# Side-chain variants of an antibody Fv against a DZANK-type domain protein

The site considered here poses a problem of charge and solvation. Arginine and lysine side chains lie among exposed backbone groups and small nonpolar patches, and a binder must compensate for the water it displaces from them. The target is a DZANK-type domain-containing protein from Acidimicrobiales. All structures and binding outcomes below are computed, not measured.

Target sequence: MSNSAGSTDSTGSTGSALHCTSCGRPSSECAGCGRELDPPRFCATCGTRLAVRVSPAGYIGRCKHHGEVARS

Starting Fv: VH: EVQLVQSGAEVKKPGESLKISCKGSGYTFTDYDIGWVRQMPGKGLEWMGYIDPLGSKTRYSEKFKVQVTISADKSISTAYLQWSSLKASDTAMYYCARENNRNVLGYHLDVWGQGTLVTVSS VL: DIVMTQTPLSLSVTPGQPASISCRSSQSLVYSVGVNLLHWYLQKPGQSPQLLIYEASNRFSGVPDRFSGSGSGTDFTLKISRVEAEDVGVYYCMQDYHIPDTFGQGTKVEIK

In silico complex, binder last:
């Protein structure tokens, strides 16, 4: 069973993440995504679409540029 | 059925522009990246770069970064590869391919277009 | 760039005999224990490439079980247990550990 723990999404937030994890656009340009997804779809550092492996224990998300960037 | 269908063969002269297309069907186009692969006559495969059609984010192999432009129109589920000024050395077969990102940690190319032959001759 | 080196570059095989293709990378492709970012493709004559094996050892859907992949780190092998006429073509390994993705030179498999 995959664990999709809901993250406490900061809707419209531009905090320290450079890119929206829901749409991959720069955080300053992301107005329509709403909540962060779990697992995230995009790398917070560079906006690259993540490769995601899901297991009963949770998930791992890999960015082609930054390696493992997400884990539940 | 997941398919990528590419535009037809092109015969061009050096200096001409060209834009070839890759249309996806049978899946949600914006859920996957589209990569482009060159195969020069009698040679192997070379990855050129990709586009994420959701936000039109691109990455290029440095070899191709100034040679081509990769783009997409998500409203018609189509990715493009284009040259502003073709050279004879651009003669090759060009494939588009879908980069899988589900239940993997890589980005392997699981569905390929049929290829577009581009011939550039003086 | 990660250099992928295939050996041999050409193979002539009697039908029903095994074939083995080596792929070596210039650096480790291990992402984690049991996960190597190395894939195998076949390009049959006149066709687009098709995926055979992903992440070193996983057969893609519809690929016959006579194809198997093994290896880890920098050394990988594709094996065909009994070569059939439809297995003729050029086999490529590819890594997607680092951009740019890179392919090996290809191994042409022919029936003799």
């Amino acid at each position: 069973m995959s664990n999709s723990a809901g993250s406490t999404d900061s809707t419209g937030s531009t905090g320290s993440a450079l890119h929206c994890t829901s749409c991959g656009r720069p955080s300053s340009e992301c107005a329509g995504c709403g909540r962060e997804l779990d697992p995230p779809r995009f790398c917070a550092t560079c906006g690259t679409r993540l490769a995601v492996r899901v297991s009963p224990a949770g998930y791992i998300g890999r960015c082609k540029h930054h390696g493992e960037v997400a884990r539940s | 059925e997941v398919q990528l269908v590419q535009s037809g063969a092109e015969v061009k002269k050096p200096g001409e522009s060209l834009k070839i297309s890759c249309k996806g069907s049978g899946y949600t186009f914006t859920d996957y990246d589209i990569g482009w692969v060159r195969q020069m006559p009698g040679k192997g495969l070379e990855w050129m770069g990709y586009i994420d059609p959701l936000g039109s984010k691109t990455r290029y192999s440095e070899k191709f970064k100034v040679q081509v432009t990769i783009s997409a129109d998500k409203s018609i589920s189509t990715a493009y590869l284009q040259w502003s000024s073709l050279k004879a050395s651009d003669t090759a077969m060009y494939y588009c391919a879908r980069e899988n990102n589900r239940n993997v940690l890589g980005y392997h190319l699981d569905v390929w277009g049929q290829g577009t032959l581009v011939t550039v001759s003086s | 760039d990660i250099v992928m080196t295939q050996t041999p570059l050409s193979l002539s095989v009697t039908p029903g005999q095994p074939a083995s293709i080596s792929c070596r990378s210039s650096q480790s492709l291990v992402y984690s224990v049991g996960v190597n970012l190395l894939h195998w493709y076949l390009q049959k004559p006149g066709q687009s490439p098709q995926l055979l094996i992903y992440e070193a050892s996983n057969r893609f859907s519809g690929v016959p079980d006579r194809f198997s992949g093994s290896g880890s780190g920098t050394d990988f092998t594709l094996k065909i247990s009994r070569v059939e006429a439809e297995d003729v073509g050029v086999y490529y390994c590819m890594q997607d550990y680092h951009i740019p993705d890179t392919f090996g030179q290809g191994t042409k498999v022919e029936i003799k």

The prefixes H: and L: mark the antibody's heavy and light chains, and unprefixed residues belong to the target. Numbering is sequential along each chain.

In the starting model, H:D33 and H:D52 form salt bridges with R49, and CDR-H3 pairs with the backbone of V52. The light chain meets R62, K64 and their neighbours. Each step modifies the best design so far.

## Step 1: H:D33Y and H:Y107E

The predicted verdict on H:D33Y with H:Y107E is an impaired binder. Originally, H:D33 pairs with R49, while H:Y107 lies against L50, A51 and K64 and hydrogen-bonds to the backbone of R49, A51, R62 and K64. The variant cannot be placed reliably, so its contacts offer no explanation. The starting design stays.

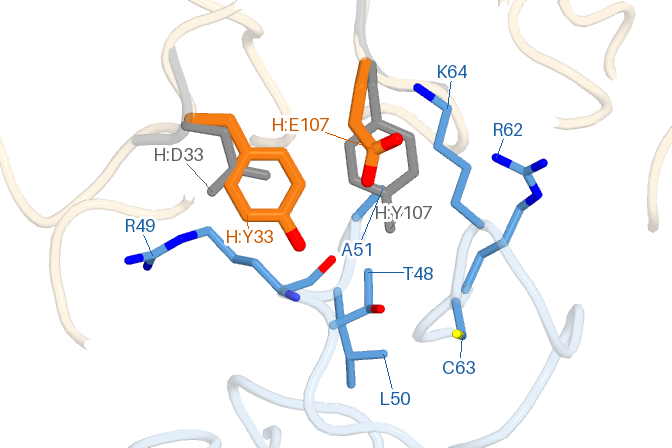
H:D33Y and H:Y107E laid onto the earlier design's pose, with old side chains gray, new ones orange and target residues, including R49 and K64, blue. Each close-up shows one of several predicted models, with close polar atoms joined by dashes; the description keeps to bonds found in a majority of the models.

## Step 2: H:Y107E

Assessed alone, H:Y107E gives predicted binding on par with the start. Glutamate trades the tyrosine's contacts for a salt bridge with K64, which may offset their loss. The mutation is not kept, but it suggests that the loss in step 1 comes from H:D33Y or from the combination.

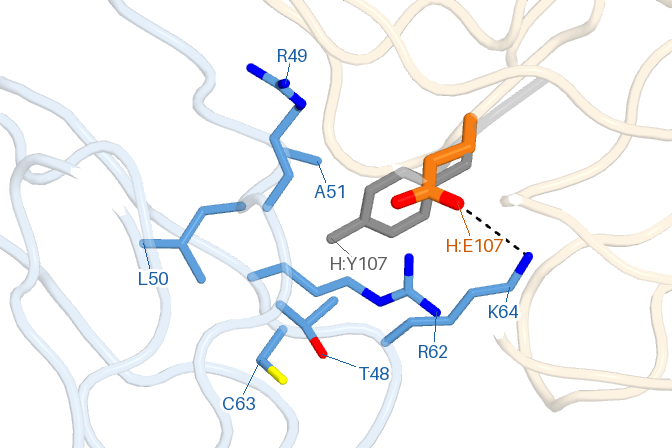
H:Y107E beside target residues R49, L50, A51, R62 and K64.

## Step 3: H:Y32F and H:D52E

According to the model, H:Y32F with H:D52E likely diminishes binding. Beforehand, H:Y32 in CDR-H1 only grazes R49, whereas H:D52 in CDR-H2 forms a salt bridge with it. A longer acid might disturb that pairing, but the variant has no dependable pose in which to check this. Neither mutation is retained.

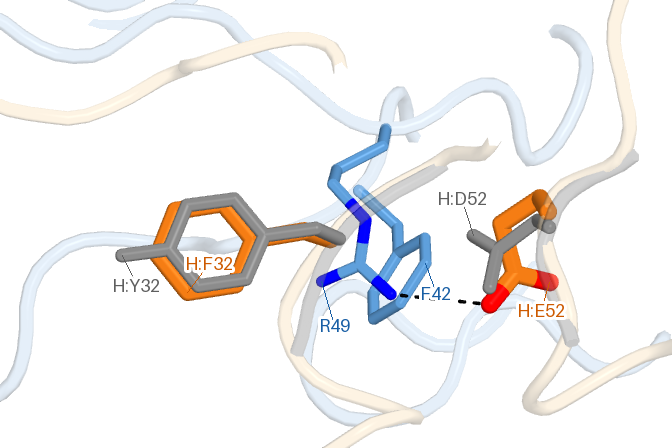
H:Y32F and H:D52E with target residues F42 and R49.

## Step 4: H:D33N

For binding to the target, H:D33N is predicted to be beneficial. This CDR-H1 residue gives up its salt bridge and keeps only marginal contact with R49. Meanwhile, H:N101 gains a hydrogen bond to the L50 backbone and contact with A51.

With H:D52 already paired to R49, another carboxylate may cost more to desolvate than it returns. A neutral amide of similar size would ease that cost. H:D33N is carried forward.

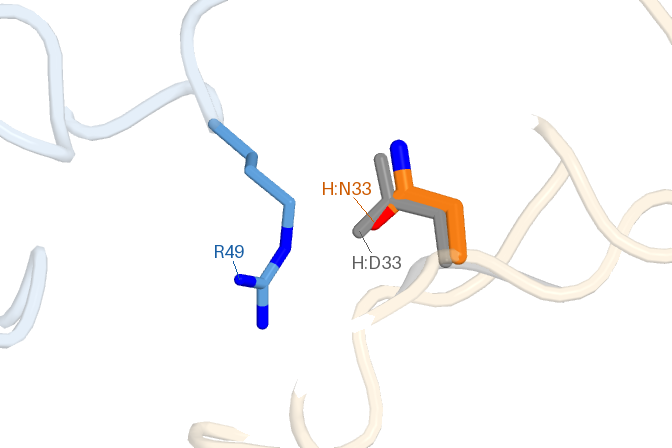
H:D33N next to target residue R49.

## Step 5: H:G55L and H:N101S

The variant combining H:G55L and H:N101S is computed to be an improved binder. In CDR-H2, H:G55 has no lasting target contact, whereas leucine reaches G24 and F42. In CDR-H3, serine drops the asparagine's contact with R49 but still touches A51 and hydrogen-bonds to the L50 and V52 backbone. H:N33 also gains a hydrogen bond to R49.

Added nonpolar burial and extra room around R49 are both plausible causes, and this step cannot separate them. Both mutations are carried forward.

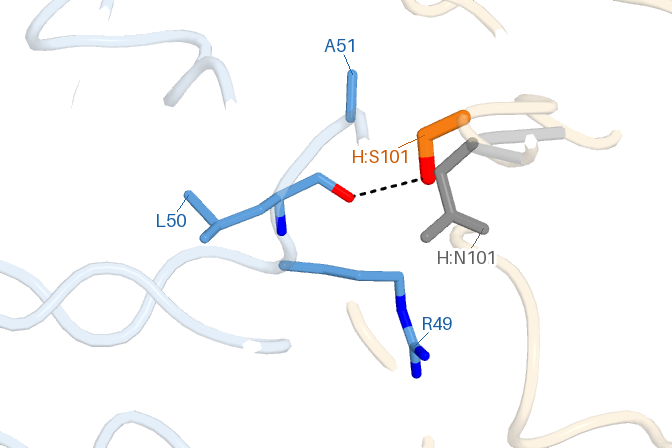
H:N101S with target residues R49, L50 and A51.

## Step 6: H:L105K

The variant assessed here is H:L105K, and its predicted binding is weaker than that of the best design so far. This CDR-H3 leucine rests against R53 and I60, with its backbone hydrogen-bonded to R62. Lysine retains only the R53 contact and puts a positive charge beside that arginine. L:Y31 also loses its G67 contact and its bond to E68.

Repulsion and lost nonpolar contact probably outweigh a new salt bridge between L:D96 and R62. Leucine stays.

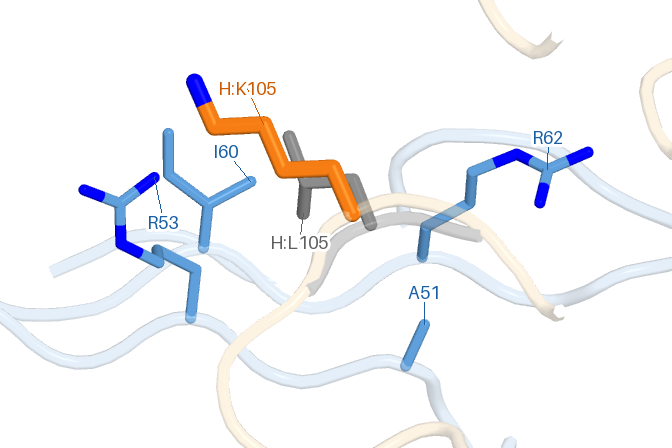
H:L105K among target residues A51, R53, I60 and R62.

## Step 7: L:V33L and L:I99L

The model indicates that L:V33L with L:I99L likely has no appreciable effect on binding. Either residue at L:33 touches I60, while leucine at L:99 keeps K64 but loses H65. Elsewhere, R62 gains contact with H:Y107 and a salt bridge with L:D96. These conservative swaps seem to redistribute contacts without net benefit, and neither is kept.

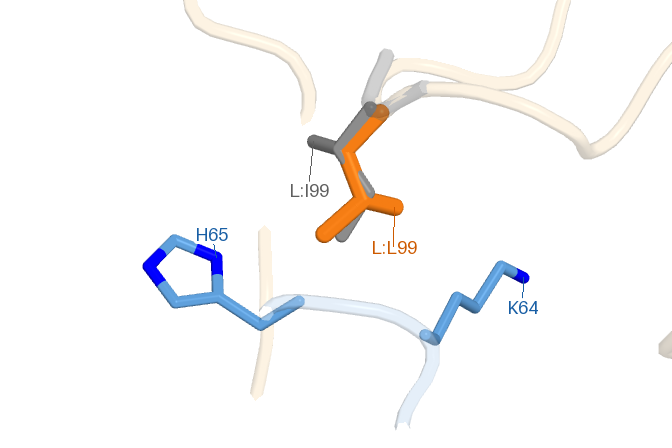
L:I99L beside target residues K64 and H65.

## Step 8: L:Y31F

In terms of predicted binding, L:Y31F is beneficial. The CDR-L1 ring still lies against R62, G67 and E68, although removing the hydroxyl ends its hydrogen bond to the E68 backbone. R62 gains a salt bridge with L:D96 and contact with H:Y107.

Those gains also appear in step 7 without benefit, so they are an incomplete explanation. Possibly the hydroxyl's bond does not repay its desolvation. L:Y31F is carried forward.

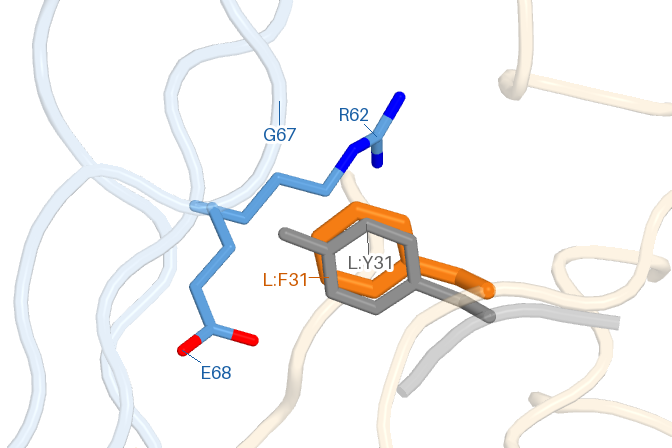
L:Y31F with target residues R62, G67 and E68.

## Step 9: H:Y32F

The computed verdict on H:Y32F is an equivalent binder. Both rings merely brush R49, so the hydroxyl appears dispensable. This points toward H:D52E as the liability in step 3, although the background now differs. Tyrosine stays.

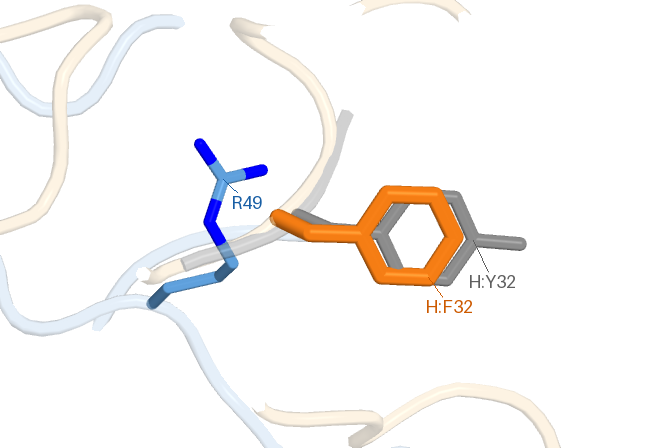
H:Y32F near target residue R49.

## Step 10: H:N33G and L:D101G

With H:N33G and L:D101G together, modelled binding is weaker than that of the best design so far. The glycines remove the hydrogen bond from H:N33 to R49 and the salt bridge from L:D101 to K64. Nearby contacts shift, with H:L54 replacing H:L55 against F42. Either lost interaction, or greater backbone flexibility, could be responsible. The pair is dropped.

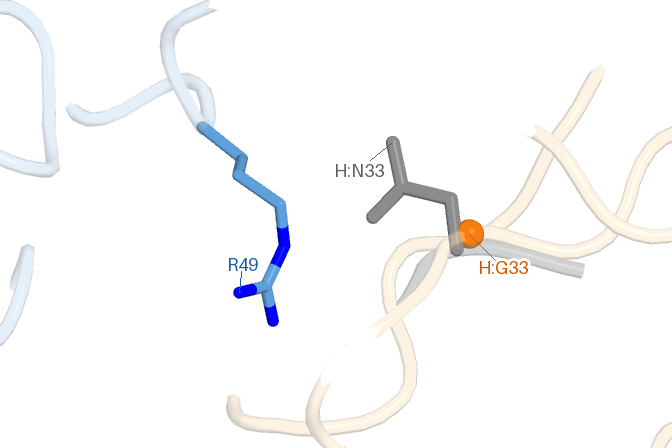
H:N33G with target residue R49.

## Step 11: L:D101Y

By the model's account, L:D101Y likely diminishes binding. Tyrosine at this CDR-L3 position lies against K64 but cannot replace the aspartate's salt bridge, and L:I99 loses contact with H65. Although H:Y50 also comes against K64, the lysine seems better served by a countercharge than by aromatic neighbours. Aspartate stays.

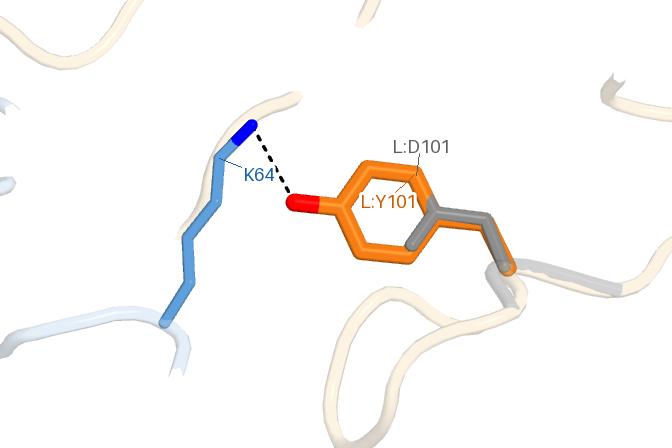
L:D101Y beside target residue K64.

## Step 12: L:Y97K

As far as predicted binding goes, L:Y97K is neutral. This CDR-L3 residue hydrogen-bonds to R62 through its backbone, which lysine does equally well. That may explain why even a positive side chain is tolerated here. The mutation is not adopted.

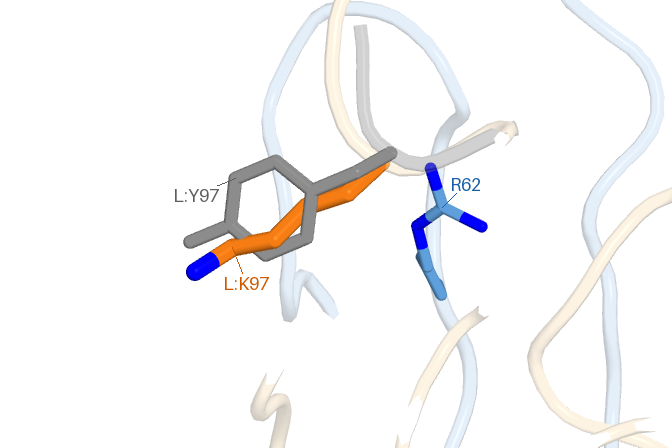
L:Y97K near target residue R62.

## Step 13: H:N103G

The H:N103G variant is modelled as an equivalent binder. Glycine preserves the main-chain hydrogen bond between this CDR-H3 position and V52, while the asparagine's bond to the V54 backbone disappears. That side-chain bond apparently adds little net benefit. Asparagine stays.

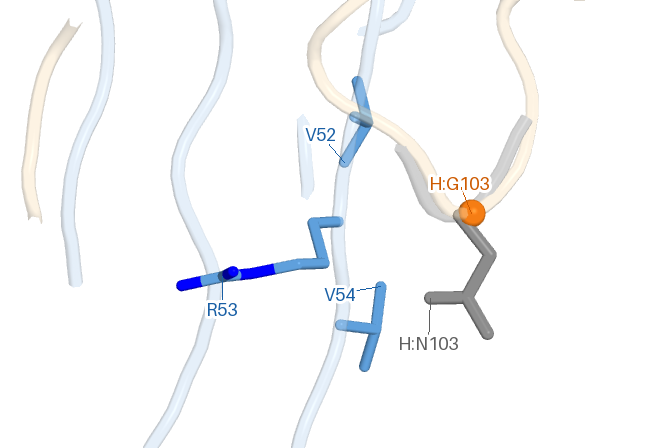
H:N103G along target residues V52, R53 and V54.

## Step 14: H:D52E and H:V104I

Here H:D52E is assessed with H:V104I, and predicted binding is weaker than that of the best design so far. Isoleucine keeps the valine's backbone bond to V52. Glutamate, however, loses the R49 salt bridge and instead engages T48 and the R49 backbone. The contacts of H:N33 with R49, H:L55 with F42 and H:N103 with V54 are also lost.

An extra methylene plausibly misplaces the carboxylate, consistent with step 3, but H:D52E is not isolated in either variant. Neither mutation is kept.

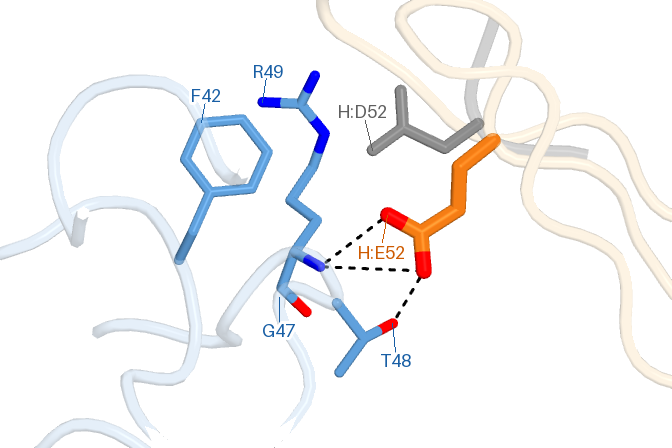
H:D52E among target residues F42, G47, T48 and R49.

## Step 15: H:V104T

The model suggests that H:V104T likely leaves binding unchanged. Threonine is branched like valine but more polar, and it makes the same main-chain bond to V52. This tolerance adds to the suspicion that H:D52E drives the loss in step 14. Valine stays.

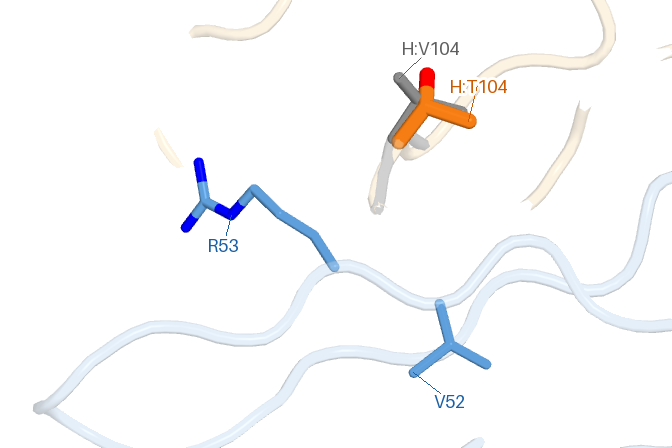
H:V104T beside target residues V52 and R53.

## Step 16: H:Y107S

For binding to the target, H:Y107S is computed to be neutral. Tyrosine touches or hydrogen-bonds to R49, L50, A51, R62 and K64, whereas serine makes no persistent contact. The contacts do not explain this result. It does agree with step 2 that the ring is replaceable, and it suggests that no compensating salt bridge is needed. Tyrosine stays.

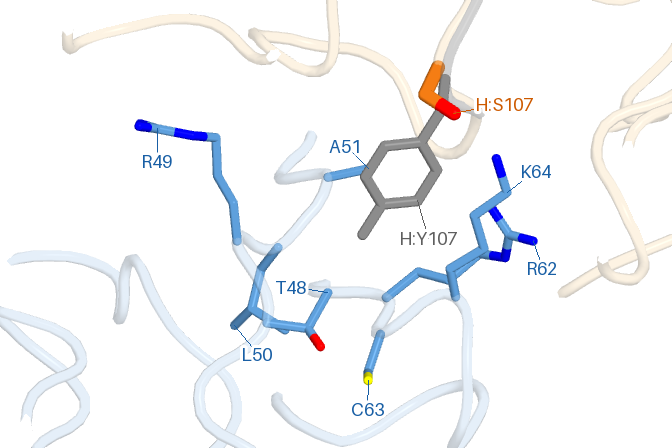
H:Y107S with target residues R49, L50, A51, R62 and K64.

## Step 17: H:D31W and L:D96W

The predicted verdict on H:D31W with L:D96W is a severely impaired binder. Position H:31 keeps its backbone bond to R49. At L:96, tryptophan loses both the salt bridge and the backbone bond to R62, lying against A51 and K64 instead. H:S101 loses its contacts with L50, A51 and V52, and H:R102 approaches the like-charged R41.

The added bulk may displace CDR-H3 from the target strand. The local change is greater at L:96, but neither mutation is tested alone. Both are dropped.

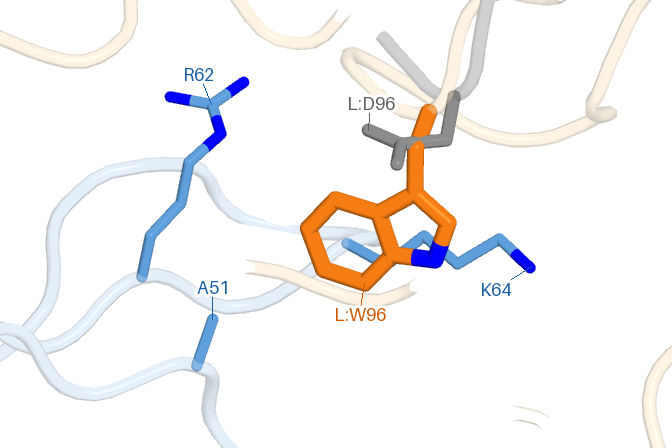
L:D96W among target residues A51, R62 and K64.

## The design carrying H:D33N, H:G55L, H:N101S and L:Y31F

The best design overall is that of step 8. It is predicted to bind far better than the start, and its interface is modelled with confidence.

Final Fv: VH: EVQLVQSGAEVKKPGESLKISCKGSGYTFTDYNIGWVRQMPGKGLEWMGYIDPLLSKTRYSEKFKVQVTISADKSISTAYLQWSSLKASDTAMYYCARENSRNVLGYHLDVWGQGTLVTVSS VL: DIVMTQTPLSLSVTPGQPASISCRSSQSLVFSVGVNLLHWYLQKPGQSPQLLIYEASNRFSGVPDRFSGSGSGTDFTLKISRVEAEDVGVYYCMQDYHIPDTFGQGTKVEIK

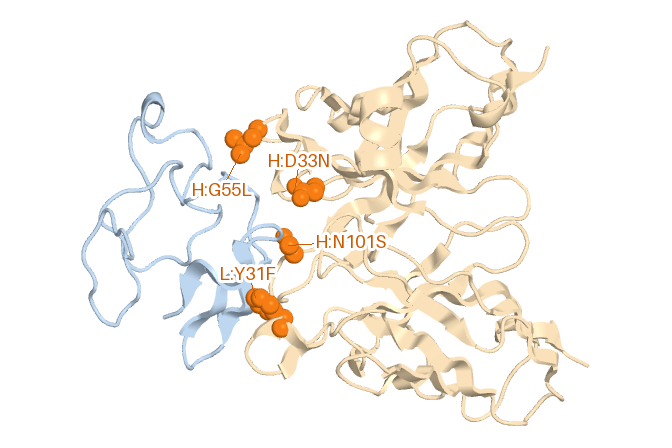
The whole final complex, with the target pale blue, the binder pale orange and side chains that differ from the start as orange spheres.

## What the predictions favor at this site

The predictions favor precisely placed acids over negative charge in general. Aspartates at H:52, L:96 and L:101 pair with R49, R62 and K64, respectively, with the most direct evidence at L:101. At H:33, also beside R49, neutral asparagine is preferred to aspartate.

Nonpolar side chains are favored around these pairs: leucine at H:105 against R53 and I60, and phenylalanine at L:31 against R62, G67 and E68. Leucine at H:55, reaching G24 and F42, is favored jointly with a small polar serine at H:101.

CDR-H3 holds V52 through its backbone. Positions H:103, H:104 and L:97 make main-chain contacts and tolerate the single mutations tried, as does H:107 despite its extensive contacts.

The predictions argue against a positive charge beside R53 and against removing the L:101 acid from K64. On the less direct evidence of paired mutations, they also disfavor a longer acid at H:52, tyrosine or glycine at H:33, and tryptophans placed together at H:31 and L:96.